Antibody replacements at the surface of a DUF4287 protein

The starting design is an antibody Fv whose heavy and light chains both rest against a largely helical face of the target, a DUF4287 domain-containing protein from Actinomycetes. Every structure and binding outcome here comes from prediction, with nothing measured.

Target: MGLNHSEETHKRLVEKVPECTGREMTEWFKLMNDGPSFSRFDDRVRWLSSEYALAHGHATAIVHEYDLVKAHRRMG

Starting design: VH: QVQLQESGPGLVKPSQTLSLTCSFSGFPLNEPVLGIGWIRQPSGKGLEWLAYISASDYKAYNPSLKSRLTISKDTSKNQVSLKITSVTAADTAVYFCARSDFSIFDYWGQGTLVTVSS VL: DIQMTQSTSSLSASVGDRVTITCRASQRINDAVAWYQQKPGKAVKLLIYYADFLESGVPSRFSGSGSGTDYTLTISSLQQEDFATYFCQQSFSTPFTFGQGTKLEIK

Structure prediction before any mutation:
């Protein structure tokens, strides 16, 4: 595992998402599933932050968590 | 042990291009959540964010410096570069590079002083 | 652009004092605020991120609080090594912007 970023920062941001954004992570995942097909990570972050007025860090945490969850489901 | 080190020319004449390099170690710049930002501080004044580049080559610039800024990275050398064109005395400052992790600058270099003088 | 205002430019206190430094954003920023410590000749140090998370390795006497537009950094029992300048910064959107700084002087 190459943790190139703070694992604690990611976990803490994900935990704050419902309170700070008004939606649970599963709701964000549904919006991403139903939303535009962007291939690039940063384009998805920018779409979330502009469409839903999210702080850049919260949008980044949502996209990152979404990608991690999708990778685990493909493996399982 | 994440470390960042700025290098620059020290002295630059007005109207020239200022080139800065951030050399970093202790982490690879290979996750989209990571980036390198540049921040400057004129003597006795506050901090001003200049630009940032992500591991996925997304770039953002402070619009107050308009098109004078260019940020780029060389991942094979663990370096990020910033160029500022057409410098004036107002560009005299200490220049810092810092790692961005989820938009938080968690590690900073010690800074390098650049003086713009005739 | 989002303006970050630290209304106090300098502050004197004694070792052991409780110190608070405040920062106001020109719009709501959803806790997207960080606090930094700057000492001469040293790298800037992250203390607090996203309003109230303590960065690893930062002493527990530092804490952050606030919401909406108003945020604070608190040092619960001031130590000699806390002499420094403190900055808030919004990380909500680019351009990221900093408060003017508050210089903390130890009596």
């Amino acid at each position: 595992m190459g943790l190139n970023h703070s694992e604690e920062t990611h976990k803490r941001l994900v935990e704050k998402v419902p309170e700070c954004t008004g939606r649970e992570m599963t709701e964000w995942f549904k919006l991403m599933n139903d939303g535009p097909s962007f291939s690039r990570f940063d384009d998805r972050v920018r779409w979330l932050s502009s469409e839903y007025a999210l702080a850049h860090g919260h949008a980044t945490a949502i996209v990152h968590e979404y990608d991690l969850v999708k990778a685990h489901r493909r493996m399982g | 042990q994440v470390q960042l080190q700025e290098s620059g020319p020290g002295l630059v004449k007005p109207s020239q291009t200022l080139s800065l390099t951030c050399s970093f170690s202790g982490f690879p710049l290979n996750e989209p959540v990571l980036g390198i930002g540049w921040i400057r501080q004129p003597s006795g004044k506050g901090l001003e964010w200049l630009a940032y580049i992500s591991a996925s080559d997304y770039k953002a610039y402070n619009p107050s410096l308009k098109s004078r800024l260019t940020i780029s990275k060389d991942t094979s050398k663990n370096q990020v570069s910033l160029k500022i064109t057409s410098v004036t005395a107002a560009d005299t400052a200490v220049y810092f590079c810092a790692r961005s992790d989820f938009s938080i600058f968690d590690y900073w270099g010690q800074g390098t002083l650049v003086t713009v003088s005739s | 652009d989002i303006q970050m205002t630290q209304s106090t430019s300098s502050l004197s206190a004694s070792v052991g004092d409780r110190v608070t430094i405040t920062c106001r954003a020109s719009q709501r920023i959803n806790d997207a605020v960080a606090w930094y410590q700057q000492k001469p000749g040293k790298a800037v140090k992250l203390l607090i991120y996203y309003a109230d998370f303590l960065e690893s390795g930062v002493p527990s006497r530092f804490s952050g609080s606030g919401s909406g537009t108003d945020y604070t950094l608190t040092i619960s029992s001031l130590q000699q090594e806390d002499f420094a300048t403190y900055f808030c910064q919004q990380s909500f959107s680019t351009p990221f912007t900093f408060g003017q700084g508050t210089k903390l002087e130890i009596k």

Numbering is sequential along each chain. Antibody residues are marked heavy or light, and unmarked residues are the target's. In CDR-H3, heavy F102 lies among T9, H10, L13, T60 and A61, while heavy S103 meets H56. CDR-H2 reaches R40 and D42, and light D31 and light D52 form salt bridges with K16. Each mutant is made from and compared with the parent, the best design so far.

Heavy E31 rests on H5, and heavy S103 hydrogen-bonds to H56. What's the binding verdict on heavy E31T with heavy S103R? Very unfavorable: much weaker predicted binding. The mutant cannot be placed reliably on the target. Arginine may crowd H56, but either replacement could be responsible.

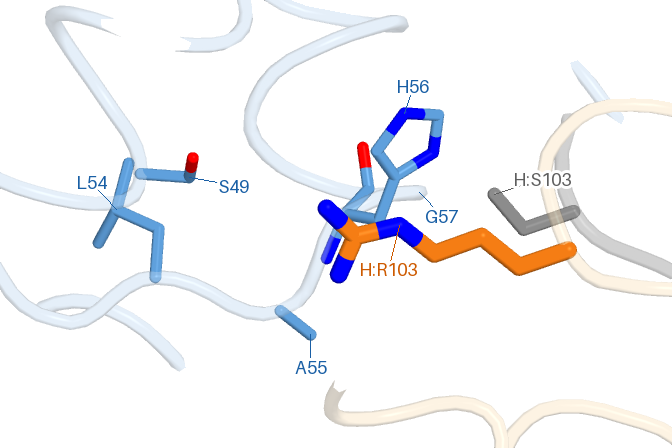
Heavy S103R is laid onto the parent's pose near A55, H56 and G57, with the old side chain gray, the new one orange and the target blue. Dashes in these pictures mark polar contacts in a single prediction; the discussion ignores those that don't recur across predictions.

Heavy V33 touches H5, T60 and H64, while light F92 lies along A53, L54 and A55. True or false: heavy V33M with light F92E would outperform the parent? False, it is predicted to fall far short. No dependable pose emerges. Methionine may be too long, or glutamate may suit the nonpolar loop poorly.

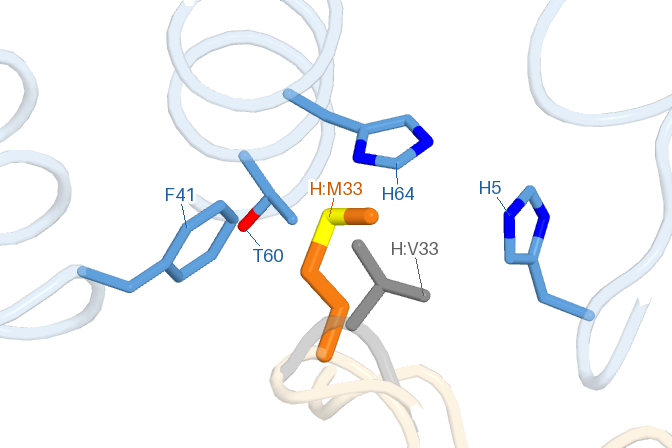
Heavy V33M is overlaid on the parent's pose beside H5, F41, T60 and H64.

Heavy S56 hydrogen-bonds to D42 and, through its backbone, to R40. Does heavy S56E weaken binding? No, it strengthens predicted binding, and this mutant becomes the parent. Glutamate keeps the R40 bond, lies against R40 and F41, and hydrogen-bonds to the backbone of F41 and D42. That grip probably outweighs repulsion from the nearby charge of D42.

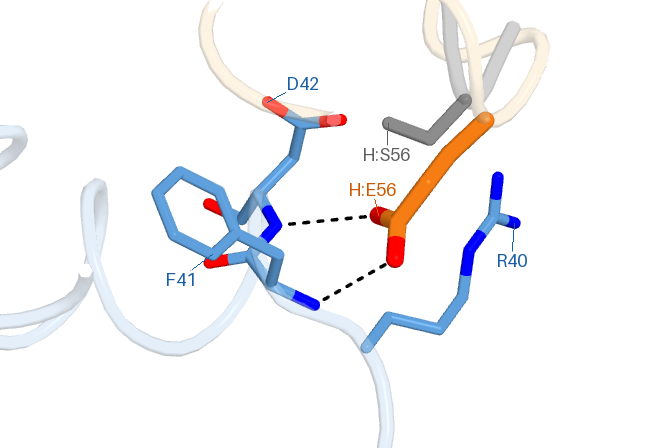
Heavy S56E is shown with R40, F41 and D42.

Heavy Y58 now lies against D42 and R46. What's the verdict on heavy Y58K? Unfavorable: weaker modelled binding. Lysine still touches D42 but puts a positive charge near R46. Repulsion and the loss of the ring's broad surface are both plausible costs.

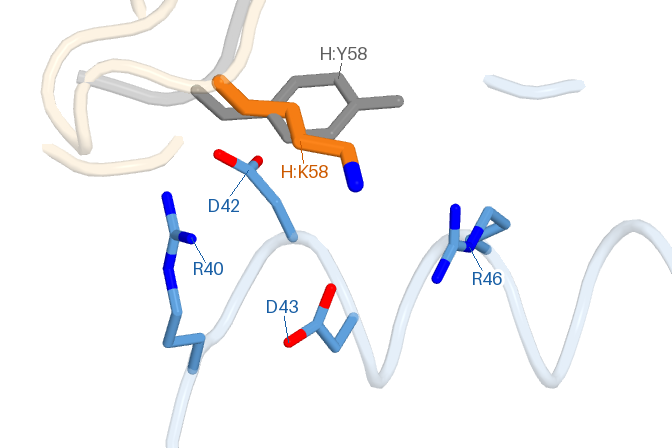
Heavy Y58K appears beside R40, D42, D43 and R46.

Heavy L34 only grazes S6, and heavy Y58 spans D42 and R46. True or false: heavy L34H with heavy Y58F would beat the parent? False, it is expected to underperform. Histidine gains a hydrogen bond to S6, but phenylalanine touches only D42, and heavy V33 loses contact with F41. Losing R46 may matter, though the two effects cannot be separated.

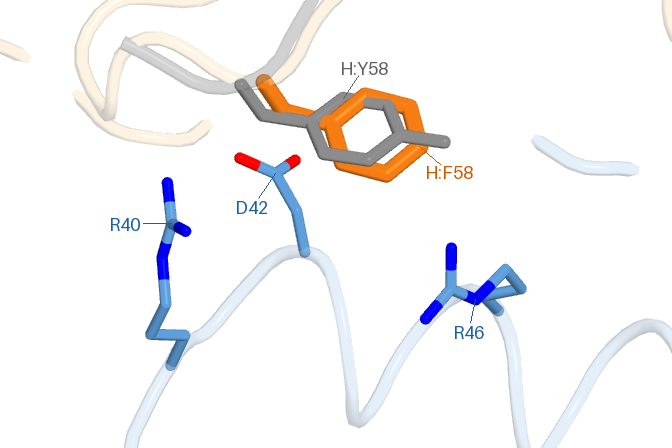
Heavy Y58F is drawn with R40, D42 and R46.

Heavy S103 sits against H56 and hydrogen-bonds to it. Does heavy S103T weaken binding? Yes, the prediction is much weaker, with no trustworthy pose. Threonine keeps a hydroxyl but adds a methyl branch close to the backbone, which suggests that there is very little room here.

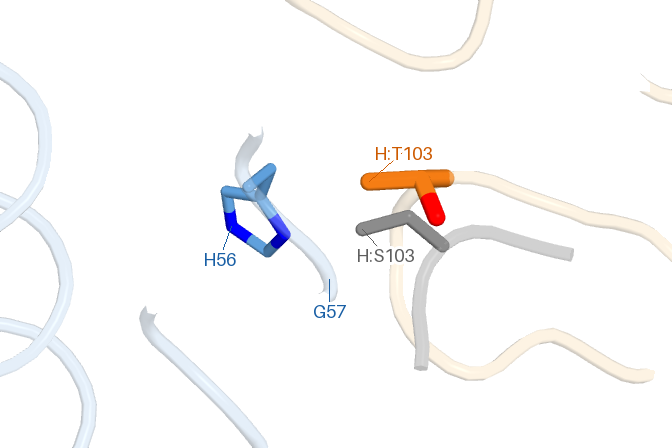
Heavy S103T is superimposed on the parent's pose near H56 and G57.

Light F92 covers L54 and A55 and bonds backbone to backbone with H56. How does light F92Y fare? Very unfavorably: computed binding is much weaker. Tyrosine preserves those contacts and adds a hydrogen bond to the backbone of A53, so the contacts do not explain the loss.

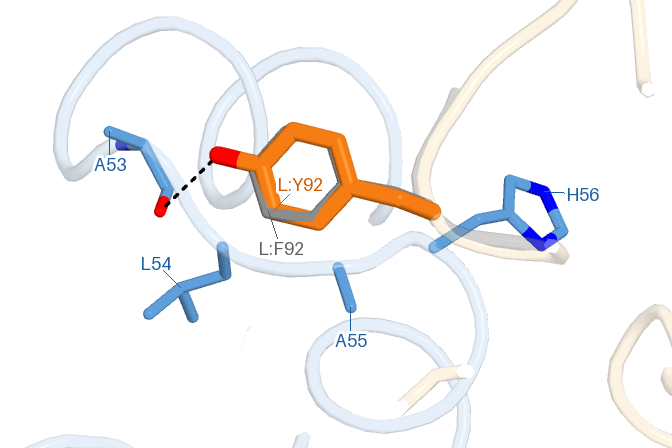
Light F92Y is shown alongside A53, L54, A55 and H56.

Heavy S103 still offers its small hydroxyl side chain to H56. True or false: heavy S103Q would outperform the parent? False, it is predicted to bind less well. Glutamine touches H56 without forming the hydrogen bond, probably because it is too long to put its polar end in the same place.

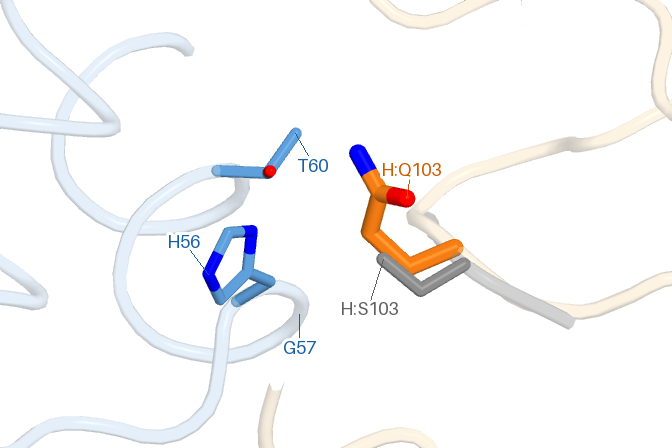
Heavy S103Q appears with H56, G57 and T60.

Heavy F102 is surrounded by S6, T9, H10, L13, T60, A61 and H64. Does heavy F102H weaken binding? No, modelled binding strengthens, and the replacement is kept. Histidine gives up S6, T9 and H64 but stays against H10, L13, T60 and A61, and it hydrogen-bonds to H10. This partly polar pocket seems to reward a ring that can also make a polar bond.

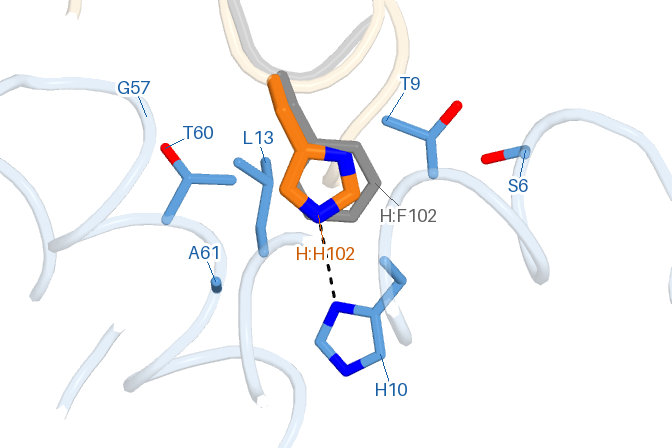
Heavy F102H is seen among T9, H10, L13, T60 and A61.

Heavy S103 bonds to H56, and light F53 lies across R12 and K16. What's the verdict on heavy S103G with light F53L? Favorable: stronger predicted binding, so both pass into the parent. Glycine hardly reaches H56, while leucine keeps R12 and K16. Light F96 now meets H56, light Y50 reaches A55, and heavy Y58 hydrogen-bonds to R46, although light Y49 loses its packing against R12. Removing the serine side chain may let neighbors settle closer, but neither replacement can be credited alone.

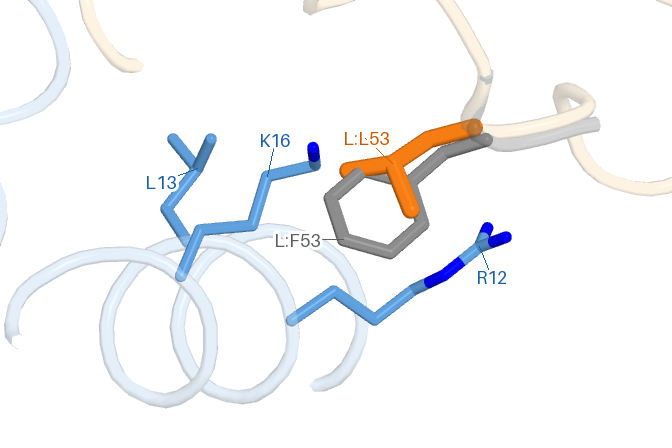
Light F53L is drawn with R12, L13 and K16.

Heavy R99 makes only glancing contact with L3, N4, H5 and S6. True or false: heavy R99T would improve on the parent? False, it is expected to do far worse, and its placement on the target is uncertain. Such faint contacts do not account for this. Arginine may support the shape of CDR-H3.

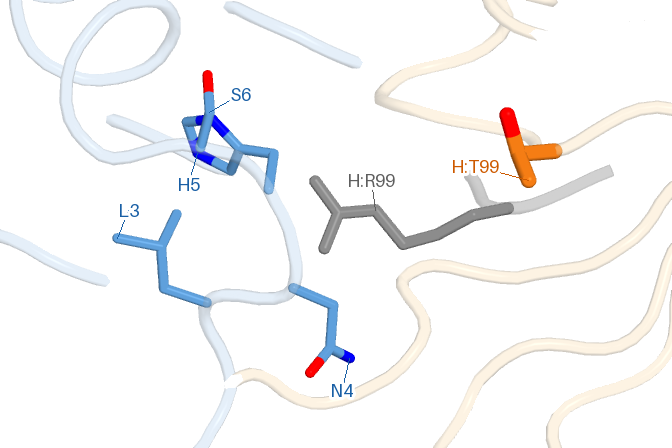
Heavy R99T is shown near L3, N4, H5 and S6.

Heavy L34 brushes L3 and S6, while heavy E56 holds R40 and the backbone of F41. Does heavy L34E with heavy E56Y weaken binding? Yes, in the prediction it does. The new glutamate scarcely meets S6, tyrosine touches only F41, and heavy S54 loses a hydrogen bond to D42. Lost bonds around CDR-H2 are a likely cause, though the added charge in CDR-H1 could contribute.

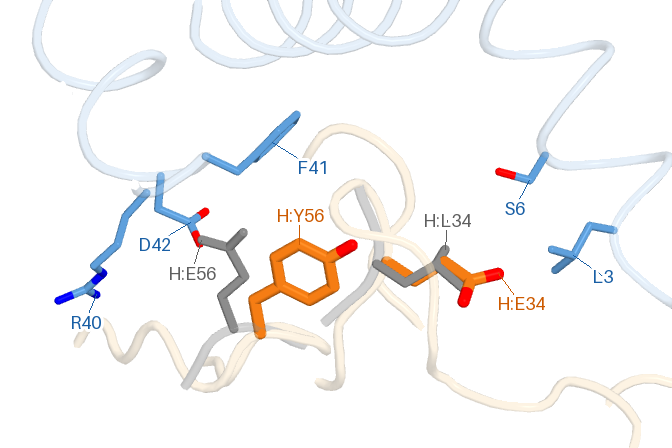
Heavy E56Y and heavy L34E appear with L3, S6, R40, F41 and D42.

Neither heavy A60 nor heavy F105 has a lasting contact with the target. What's the verdict on heavy A60D with heavy F105L? Favorable: stronger computed binding, and both are carried forward. Neither new residue engages the target steadily, but heavy E56 regains its bond to the backbone of D42, and light F92 reaches A53. The benefit may be indirect, through loop positioning, and could come from either replacement.

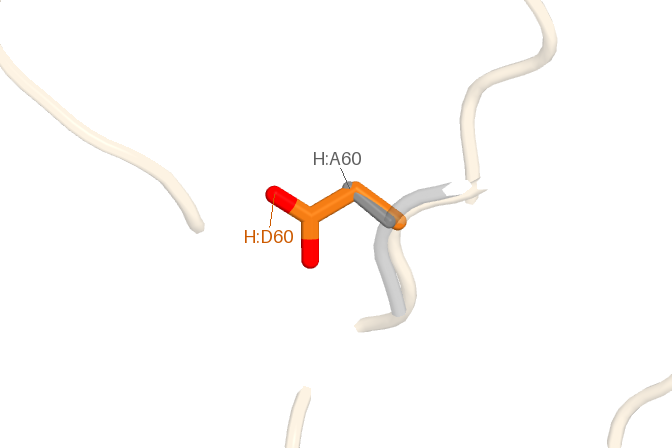
Heavy A60D is shown with no target residue near enough to draw.

Heavy Y58 touches D42 and hydrogen-bonds to R46, and heavy H102 bonds to H10. True or false: heavy Y58D with heavy H102F would outperform the parent? False, it is predicted to underperform. The new aspartate and heavy D60 form salt bridges with R46, but the former also sits near negatively charged D42. Phenylalanine recovers T9 and H64 while losing the H10 bond. That fits the earlier preference for histidine, and repulsion may add to the cost.

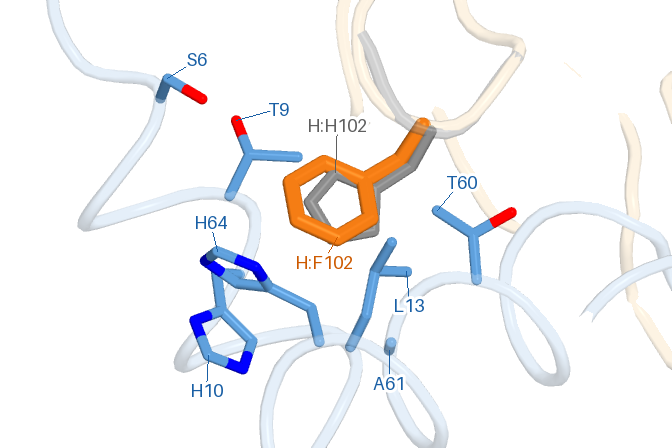
Heavy H102F is drawn among T9, H10, L13, T60, A61 and H64.

Light Y50 touches L13, K16, A55, G57 and H58, with hydrogen bonds to K16 and G57, and light E55 bonds to H5. Does light Y50F with light E55D weaken binding? No, predicted binding looks essentially unaffected, and the parent stays. Phenylalanine keeps the packing without those bonds, and aspartate still bonds to H5. The ring may matter more than its hydroxyl.

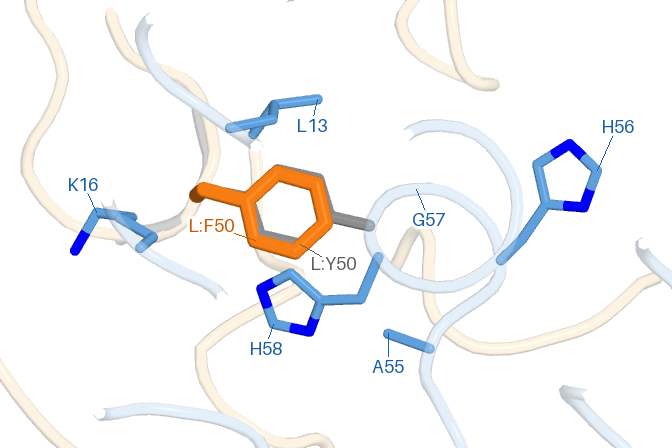
Light Y50F appears beside L13, K16, A55, G57 and H58.

Heavy H102 occupies the pocket at H10, and heavy Y107 rests on H5. What's the verdict on heavy H102T with heavy Y107T? Unfavorable: weaker expected binding. Heavy T102 reaches only L13 and T60, and heavy T107 has no persistent contact. Threonine is probably too small to stand in for one or both rings.

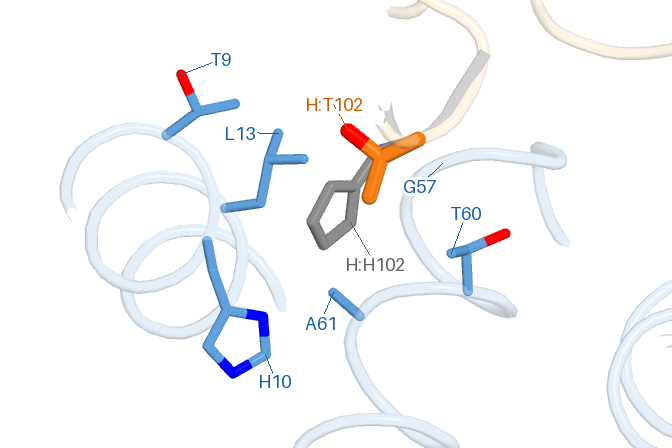
Heavy H102T is shown with H10, L13, T60 and A61.

Heavy G103 just skims H56, and light L53 lies on R12 and K16. True or false: heavy G103H with light L53F would beat the parent? False, modelled binding is weaker. Histidine rests against H56 and phenylalanine keeps R12 and K16, but light Y50 loses its packing against K16 and A55. Bulk at heavy 103 is again a suspect, although this pair does not isolate it.

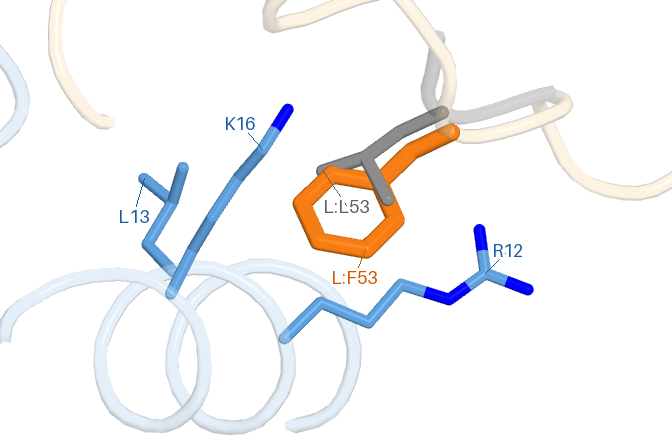
Light L53F is seen beside R12, L13 and K16.

Heavy Y58 spans D42 and R46 and hydrogen-bonds to the latter. Does heavy Y58W weaken binding? No, computed binding is about the same, and the parent is retained. Tryptophan loses the hydrogen bond but covers R40, D42 and R46, while heavy D60 gains a salt bridge with R46. These changes may balance out.

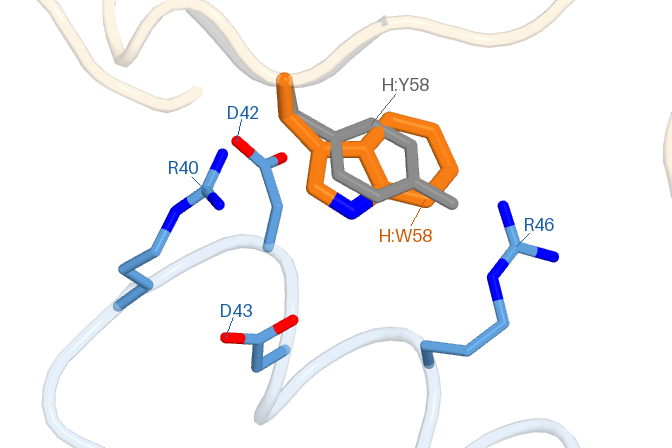
Heavy Y58W is drawn with R40, D42, D43 and R46.

The best design overall carries heavy S56E, heavy A60D, heavy F102H, heavy S103G, heavy F105L and light F53L. It is predicted to bind far better than the start, and its interface is modelled with confidence.

Final design: VH: QVQLQESGPGLVKPSQTLSLTCSFSGFPLNEPVLGIGWIRQPSGKGLEWLAYISAEDYKDYNPSLKSRLTISKDTSKNQVSLKITSVTAADTAVYFCARSDHGILDYWGQGTLVTVSS VL: DIQMTQSTSSLSASVGDRVTITCRASQRINDAVAWYQQKPGKAVKLLIYYADLLESGVPSRFSGSGSGTDYTLTISSLQQEDFATYFCQQSFSTPFTFGQGTKLEIK

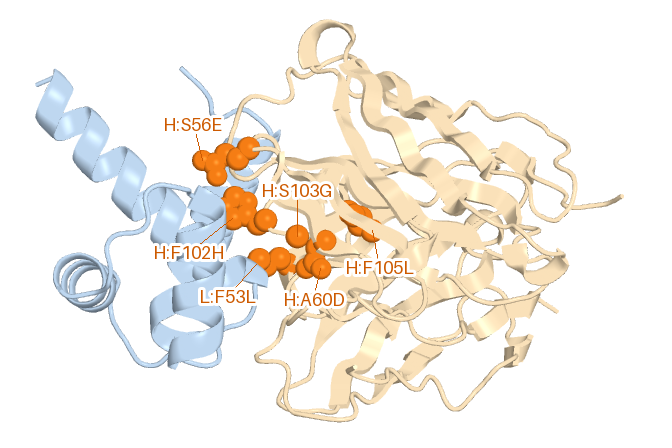
The whole final complex shows the target in pale blue and the antibody in pale orange, with side chains that differ from the start as orange spheres.

On the heavy chain, the predictions favor histidine at 102, bonding to H10, and glutamate at 56, holding the backbone of F41 and D42. Heavy 58 appears to need a large ring, tyrosine or tryptophan, that spans D42 and R46. Arginine at heavy 99 is worth keeping despite its modest contacts, and heavy 103 does best when very small. Glycine there is favored together with light L53, and heavy D60 together with heavy L105, each supported only as a pair.

On the light chain, the favored model has acidic residues at 31 and 52 facing K16, an aromatic ring at 50 against L13, G57 and H58, and phenylalanine at 92 along the loop from A53 to A55. The predictions argue against branching or bulk at heavy 103, lysine at heavy 58, threonine at heavy 99, shrinking heavy 102 and 107 together, and tyrosine at light 92, even though it adds a hydrogen bond.